# An antibody Fv at the helix and sheet surface of a HicB-like antitoxin

The target is a HicB-like antitoxin domain-containing protein from Holdemanella, and the sequence studied may represent one domain of it. The site spans β-strands, adjoining loops and a helical face, mixing hydrophobic and acidic surface. All structures and changes in binding described here are computational predictions rather than experimental observations.

Target sequence: MDYAMKVYPIHLENGKTEWCVEYPDLKGCVGGGDTIEEAIADAEATKAVYLRYLEENEKEQCSKS

Starting Fv: VH: QVQLVQSGAEVKKPGSSVKVSCKASGGLSFTDVISWVRQAPGQGLEWMGGIYLYDGTTNYAQKFQGRVTITADESTSTAYMELSSLRSEDTAVYYCARGSVLIQLYSMDVWGKGTTVTVSS VL: QSVLTQPPSVSAAPGQKVTISCSGSSSKLAHLYFSWYQQLPGTAPKLLIYDNNKRPSGIPDRFSGSKSGTSATLGITGLQTGDEADYYCGTRGIRRNSPPVFGGGTKLTVL

Folding the sequences together gives this model.
């Protein structure tokens, strides 16, 4: 994994905590969960989509050049 | 450039089902999320559910859980929403809208023109 | 689920400025991106603002958005009679399976 991960809690009004995961170098790639582990898994699923998107756009640019 | 073309108006009896289609004329991307949003006469926007094209995962509003089914056919670039056990309160315009799994693109940037579903008593 | 509160209506004369608020009580909102949608009479909603303050191509710069904490504001300057519409704010949850939320809508009347 080549991307730094930011993990932090959000304290909800109902007394529960939501854990959030962001990748600062992948704008918009976030995840959440009731636990840190769940939040990482959610964010990693989105990261997989994000990386595939970047890879496919790189291939399209190369084939046009 | 993408247009979402929806199926035509429907008149249904209480207790029946309706299935509305939404074809993306420019195709669907694996990053797309197709949402269904309805609007009863004189009312606001109500999100019903959506489908993530990357893996086919669906997410439904609790109010519609058990009555709504959202599917997509990538070969025809068409999403579907089926609502069962119709009641008069389901009379509304039903919109499909496109967003993205990428958070900066999660906004619903393309909307269909809507499909009027009337549930007669 | 979070509720997004908008004033039911606002009005102003042509050429004036108006703002439309969108607020909620959940602390999650401070970490979410707001969108704004315009719905002209008899038409589908149209995206006006995404990522709190960005405009899609074709939206004039007299439409603006901002966010402070758990609240968002849509600003419209140089009001035109064609701006008379319903305006909705919206957000999405952080998780892939979190439902998006719309505000109740604000009817803008241009007098």
């Amino acid at each position: 994994m080549d991307y730094a991960m930011k993990v932090y809690p959000i304290h909800l009004e109902n007394g529960k905590t939501e854990w959030c995961v962001e990748y600062p170098d992948l704008k918009g790639c976030v995840g959440g969960g009731d636990t840190i582990e769940e939040a990482i898994a959610d964010a990693e699923a989105t990261k997989a989509v994000y990386l595939r998107y970047l890879e496919e756009n790189e291939k399209e640019q190369c084939s046009k050049s | 450039q993408v247009q979402l073309v929806q199926s035509g108006a429907e008149v249904k009896k209480p207790g029946s089902s309706v299935k509305v289609s939404c074809k993306a004329s420019g195709g669907l991307s694996f990053t797309d999320v197709i949402s269904w949003v309805r609007q009863a006469p004189g009312q606001g926007l109500e999100w019903m559910g959506g489908i993530y094209l990357y893996d086919g995962t669906t997410n439904y509003a609790q109010k519609f859980q058990g009555r709504v089914t959202i599917t997509a056919d990538e070969s025809t670039s068409t999403a579907y929403m089926e609502l069962s056990s119709l009641r008069s309160e389901d009379t509304a315009v039903y919109y499909c809208a496109r967003g993205s799994v990428l958070i900066q693109l999660y906004s619903m940037d393309v909307w269909g023109k809507g499909t009027t579903v009337t549930v007669s008593s | 689920q979070s509720v997004l509160t908008q004033p039911p209506s606002v009005s102003a004369a042509p050429g004036q400025k108006v703002t439309i608020s969108c607020s909620g009580s959940s602390s999650k909102l401070a970490h979410l991106y707001f969108s704004w949608y315009q719905q002209l009479p008899g038409t589908a909603p149209k995206l006006l603002i995404y990522d709190n303050n960005k405009r899609p191509s074709g939206i004039p710069d007299r439409f603006s958005g901002s966010k402070s904490g758990t609240s968002a504001t849509l600003g419209i300057t140089g009001l035109q009679t064609g701006d008379e519409a319903d305006y909705y704010c919206g957000t999405r949850g952080i998780r892939r399976n979190s439902p998006p939320v719309f505000g109740g809508g604000t009817k803008l009347t241009v007098l």

Numbering is sequential along each chain and follows no antibody scheme. Binder residues are labelled VH or VL, and unlabelled residues belong to the target. Each variant is made from, and compared with, the parent sequence, meaning the best design so far.

Initially, VH F30, T31, Y54, V101 and L102 cover the helical face around V49, Y50 and Y53. VL S27, K28 and H31 meet the strands, while VL I94, R95 and R96 reach from the sheet to the helix.

## CDR-H3 and the surrounding loops

In the VH Q104H/VL P100W variant, predicted recognition of the target is better. VH Q104 only grazes K27, and its replacement makes no lasting contact. Neither proline nor tryptophan at VL 100 engages the target steadily. The contacts therefore do not explain the gain, which might arise from loop conformation. Both substitutions enter the parent sequence.

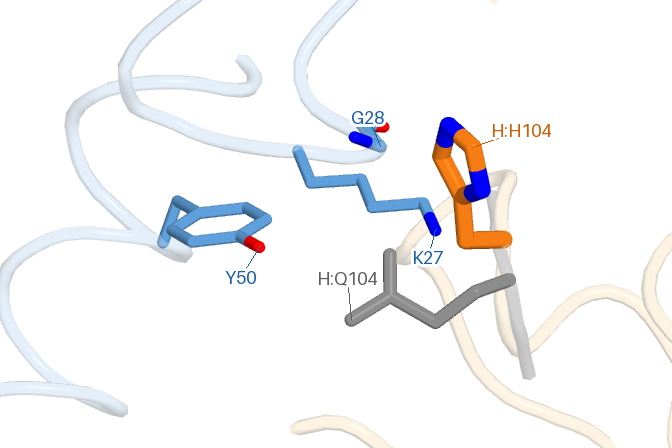
VH Q104H near target K27, G28 and Y50, with the old side chain in gray, the new one in orange and target residues in blue. These views use one predicted model apiece and draw its polar contacts as dashes; the text goes by what most predictions agree on, which may be fewer bonds.

The VH H104D/VL R96N variant is predicted to be a weaker binder than the parent. VL R96 forms a backbone hydrogen bond to D42 and rests against A45. Asparagine keeps that bond and adds others to D42 and T46, but leaves A45. VH 104 stays out of steady contact. Either the lost packing or the more negative charge near an acidic target could outweigh the added bonds.

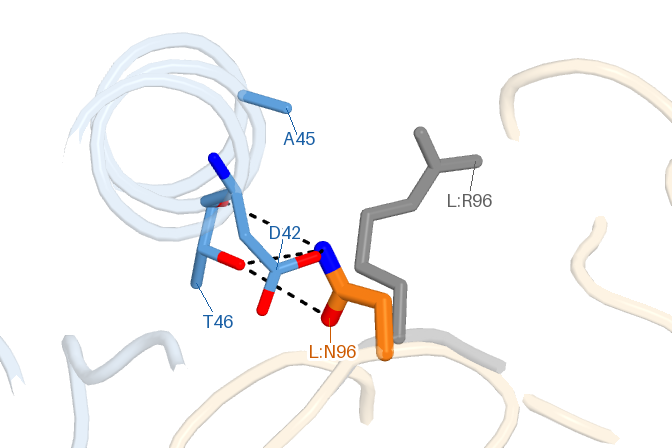
VL R96N with target D42, A45 and T46.

VH T31V/VL D51E leaves the modelled affinity essentially unchanged. Valine lies against Y53, as the similarly shaped threonine does. In CDR-L2, the longer glutamate reaches K27 and forms a salt bridge that aspartate lacks. Exposed ion pairs often gain little over hydration, which may apply here. Neither substitution is kept.

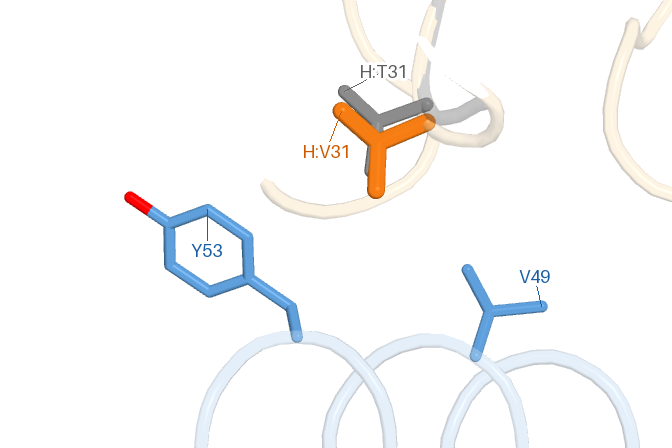
VH T31V with target V49 and Y53.

If VH I103P/H104F is applied, binding is expected to stay flat. Proline extends the contact of VH 103 from G28 to K27 and Y50, while phenylalanine, like histidine, finds no steady partner. The wider contact brings no evident benefit, and the parent stands.

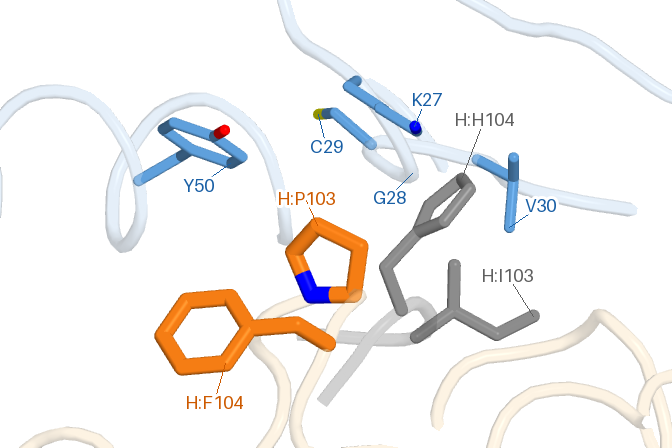
VH I103P/H104F beside target K27, G28, V30 and Y50.

## The strands and adjoining loops

In the VL H31W/R95N variant, predicted recognition is intact. VL R95 forms salt bridges with E18, D34 and E38 and lies across G32 and G33. Asparagine instead hydrogen-bonds to E38 and the G32 backbone, and packs against G32 and D42. Tryptophan loses the histidine's contact with I10.

The surroundings also rearrange: VL S27 and K28 lose their polar contacts, VL A30 engages I10 and E18, and VH Y106 meets V30. These new contacts may compensate for the lost salt bridges, so the result does not show that arginine is dispensable. The variant is not adopted.

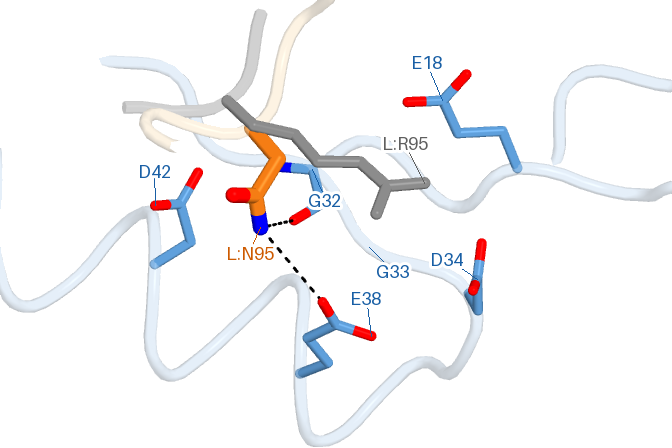
VL R95N with target E18, G32, D34, E38 and D42.

The VH I103P/H104V variant is no different from the parent in computed binding. This time proline only brushes G28, V30 and T46, and valine takes over the packing against G28. This stretch of CDR-H3 appears to accept several arrangements, and the parent is retained.

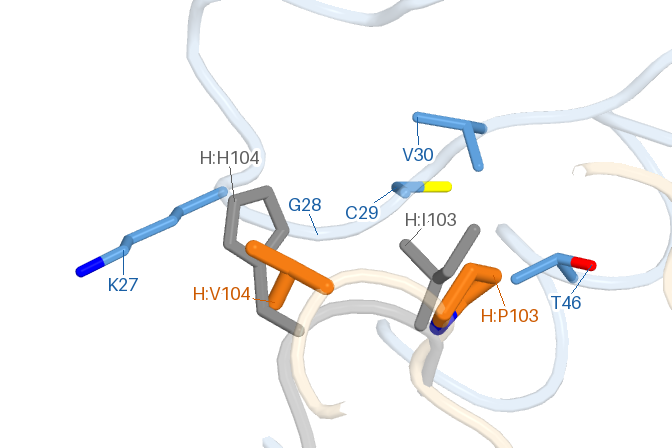
VH I103P/H104V near target G28, V30 and T46.

VL I94R/R96H lowers the predicted affinity. VL I94 occupies a nonpolar patch formed by C20, V30 and G31. Arginine keeps C20 and V30, leaves G31, and adds a hydrogen bond to Y8 and a salt bridge with E22. Histidine at VL 96 bonds to D42 but gives up A45, and VL R95 loses its bridge to E18. A charge on the nonpolar patch may be costly, although the two substitutions cannot be separated.

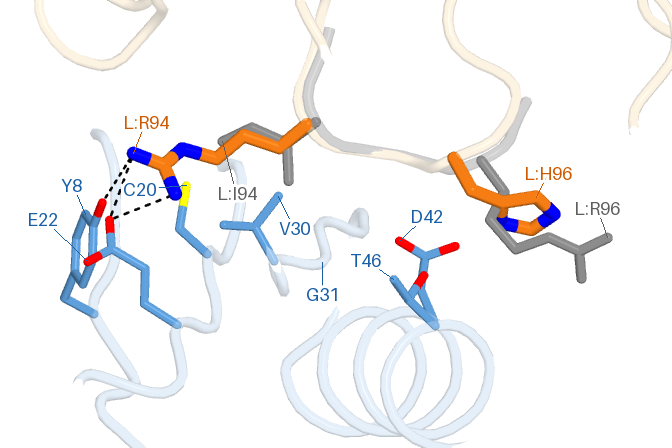
VL I94R/R96H with target Y8, C20, E22, V30 and D42.

With VL K54E/I94V, predicted binding stays level. Glutamate removes a like-charge approach between VL K54 and K27 but hardly touches that residue. The smaller valine holds V30 and G31 and loses C20. The effects may be small or may cancel, and neither substitution is carried forward.

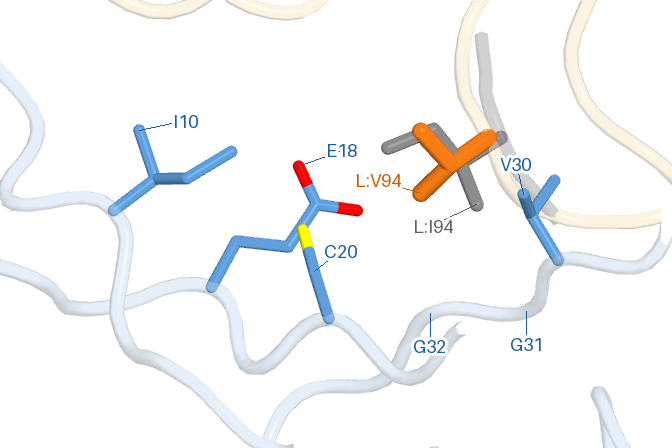
VL I94V with target C20, V30 and G31.

## Nonpolar surfaces of the helix and sheet

Modelled recognition is preserved in the VH F30T/Y54F variant. VH F30 spreads over V49, R52, Y53 and E56, whereas threonine makes only glancing contact with the helix. Phenylalanine at VH 54, however, extends from V49 to A48 and R52. VH T31 also gains V49, and VH H104 bonds to the K27 backbone. Neighbours plausibly make up for the missing ring. The parent is unchanged.

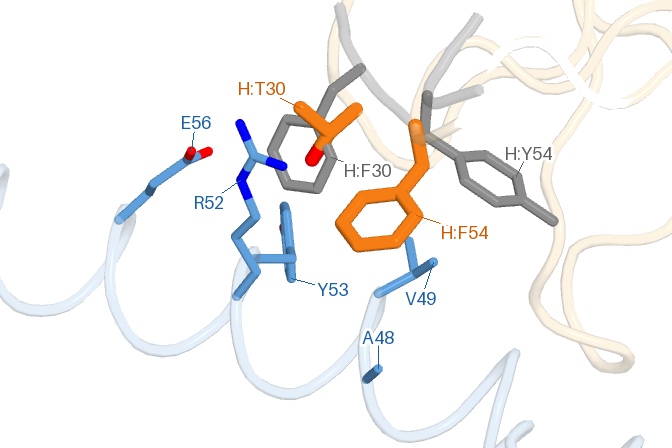
VH F30T/Y54F with target A48, V49, R52, Y53 and E56.

The VH H104F/VL I94F variant is predicted to bind about as well as the parent. Phenylalanine at VL 94 keeps C20 and V30 and exchanges G31 for I10, while VH 104 again has no steady contact. The patch seems to accommodate hydrophobic side chains of different sizes. The variant is set aside.

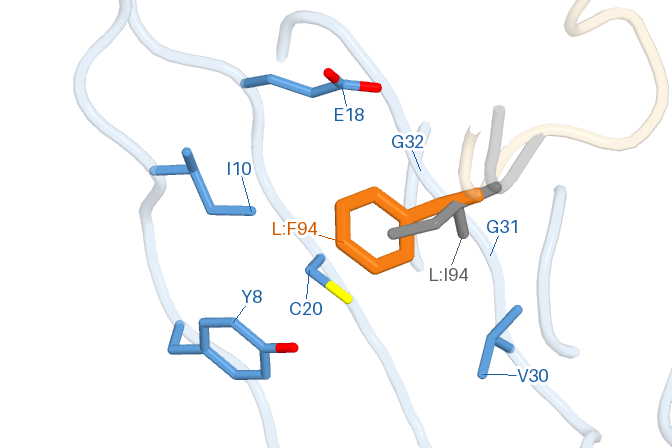
VL I94F with target I10, C20, V30 and G31.

## CDR-L3 between the acidic residues and the helix

VL I94V/R95L lowers the computed affinity sharply. The complex cannot be modelled with confidence, so no new contacts can be assigned. Because valine is tolerated alongside VL K54E, suspicion falls on leucine, which can neither pair with E18, D34 and E38 nor form the side-chain hydrogen bonds that asparagine offers.

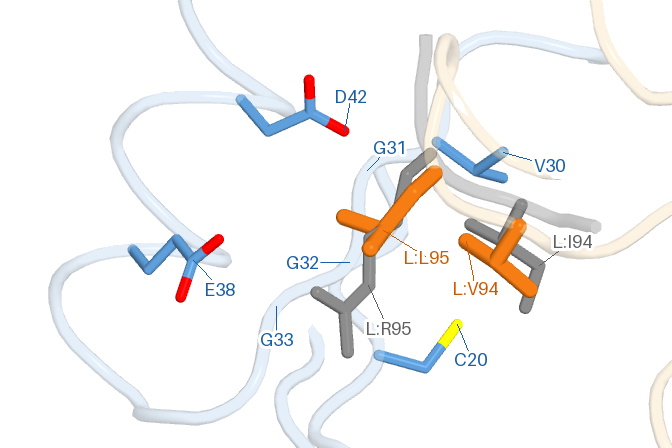
VL I94V/R95L with target V30, G32, E38 and D42, in an uncertain pose.

If VL R95Q/R96K is introduced, binding is expected to go down. Glutamine packs against G32 and D42 and hydrogen-bonds to E38, but the salt bridges of VL R95 disappear. Lysine gains a salt bridge with D42 and a hydrogen bond to T46 while leaving A45. The new polar contacts apparently fail to replace what the arginines provide.

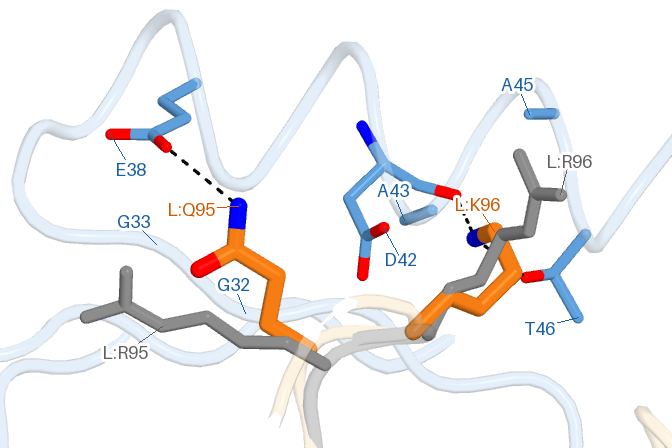
VL R95Q/R96K with target G32, E38, D42, A45 and T46.

In the VH F30S/VL R95Q variant, predicted recognition is far poorer. Serine trades the ring's broad helical packing for a hydrogen bond to E56. Glutamine contacts G32 and D42 without any salt bridge. VH T31 gains V49 and VH H104 bonds to the K27 backbone, as in the threonine variant, but VH 54 shows no added packing. Weakening both ends of the interface together may explain the size of the loss.

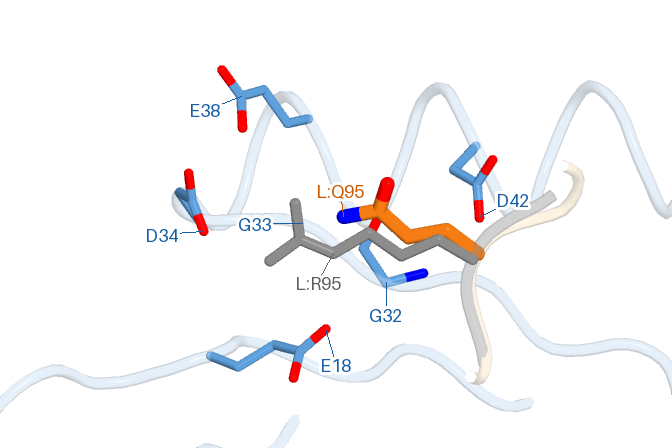
VL R95Q with target E18, G32, D34, E38 and D42.

The VH Y54I/VL R96Y variant matches the parent in predicted binding. Isoleucine keeps V49 and adds R52, although VH F30 loses V49. Tyrosine preserves the backbone bond to D42 and packs against T46 and V49 in place of A45. Positive charge at VL 96 thus seems unnecessary in this setting, perhaps because the ring supplies helical packing. The parent is retained.

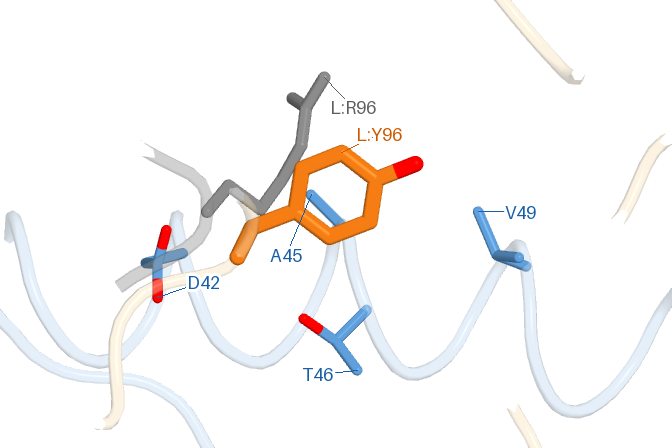
VL R96Y with target D42, A45, T46 and V49.

VH H104Q/VL R96P greatly reduces the modelled affinity. Proline, which has no backbone NH and restricts loop geometry, loses both the D42 bond and A45 and only skims T46. VL R95 shifts from E18 and G33 towards D42, VH V101 leaves V49, and VH L105 meets G28. Distortion of CDR-L3 is a likely cause. However, the return to glutamine at VH 104, though it makes no steady contact, undoes part of the earlier gain's pair of substitutions and may contribute.

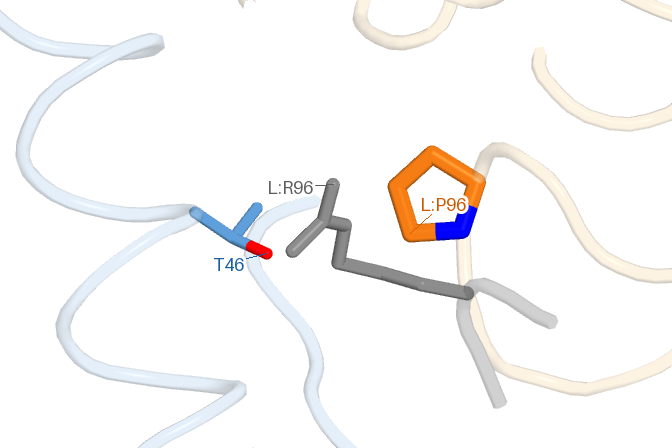
VL R96P near target T46, with the old binder superimposed on the new pose.

## CDR-H1, CDR-L1 and the two CDR3 loops

With VH T31L/VL S26R, binding is predicted to remain about the same. Leucine adds V49 to the existing Y53 contact, but VH V101 loses V49 and VH L102 exchanges Y53 for G28. Arginine, like serine, scarcely reaches E13. Packing seems to be redistributed rather than increased, and neither substitution is kept.

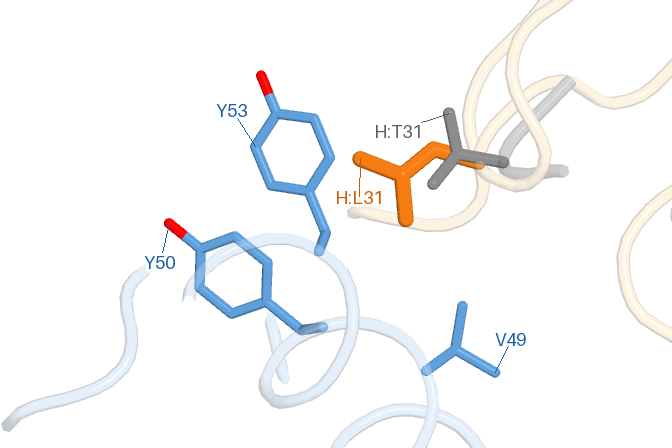
VH T31L with target V49, Y50 and Y53.

In the VH L105Y/VL K28I variant, predicted recognition is better. VH L105 has no steady contact, whereas tyrosine reaches V30. Isoleucine gives up the lysine's salt bridge with E18 and lies against I10, L12 and E18, while VL I94 loses C20. Covering more hydrophobic sheet surface probably outweighs these losses, though neither substitution can be credited alone. Both enter the parent sequence.

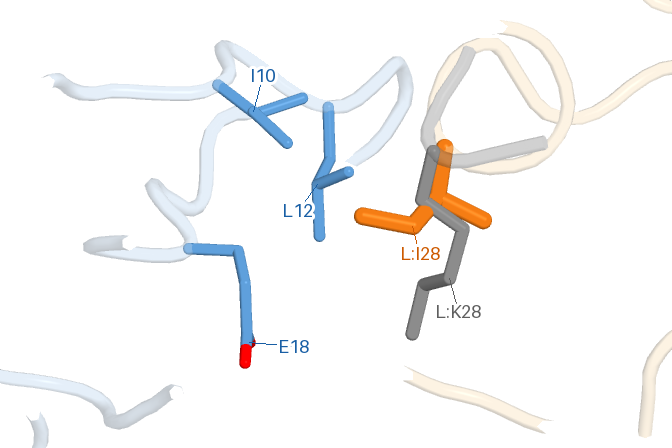
VL K28I with target I10, L12 and E18.

The VH I103V/VL I94M variant is no different from this new parent in predicted binding. Neither residue at VH 103 makes steady contact. Methionine keeps V30 and regains C20 at the expense of G31. VL R96 acquires a salt bridge with D42, and VL I28 loses L12. These exchanges appear to balance, and the variant is not adopted.

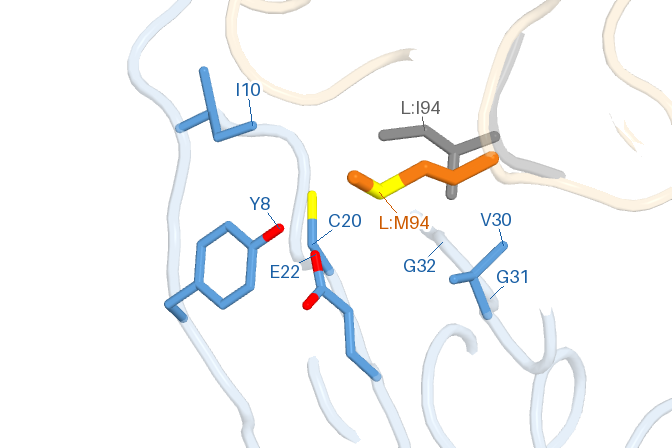
VL I94M with target C20, V30 and G31.

## What the target asks of a binder

The best design overall carries VH Q104H/L105Y and VL K28I/P100W. It is predicted to bind far better than the starting Fv, and its interface is modelled with confidence.

Final Fv: VH: QVQLVQSGAEVKKPGSSVKVSCKASGGLSFTDVISWVRQAPGQGLEWMGGIYLYDGTTNYAQKFQGRVTITADESTSTAYMELSSLRSEDTAVYYCARGSVLIHYYSMDVWGKGTTVTVSS VL: QSVLTQPPSVSAAPGQKVTISCSGSSSILAHLYFSWYQQLPGTAPKLLIYDNNKRPSGIPDRFSGSKSGTSATLGITGLQTGDEADYYCGTRGIRRNSPWVFGGGTKLTVL

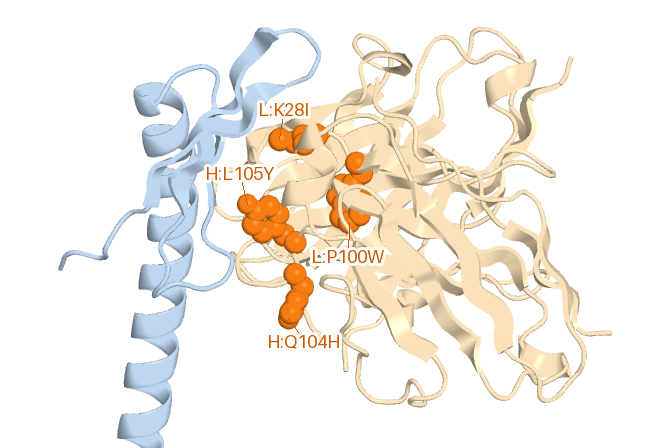
The final complex, with the target in pale blue, the binder in pale orange and side chains that differ from the start as orange spheres.

On the helix, the predictions favor nonpolar cover of V49, Y50 and Y53 by VH F30, V101 and L102, supported by VH T31 and Y54. Shrinking VH F30 is tolerated in the variant where VH 54 extends its packing. On the sheet, they favor isoleucine at VL 28 over I10 and L12 together with tyrosine at VH 105 against V30. VL 94 suits a hydrophobic residue, with latitude in size. VH H104 and VL W100 are favored as a pair, for reasons the contacts leave open.

The acidic group of E18, D34 and E38 is best met by arginine at VL 95, with asparagine tolerated in a rearranged interface. At VL 96, the predictions favor a backbone bond to D42 and a large side chain, arginine or tyrosine, lying against the helix.

They argue against leucine or glutamine at VL 95, proline at VL 96 and arginine at VL 94, although each is tested only alongside another substitution. Nor do they reward extra hydrogen bonds or salt bridges obtained at the cost of existing packing.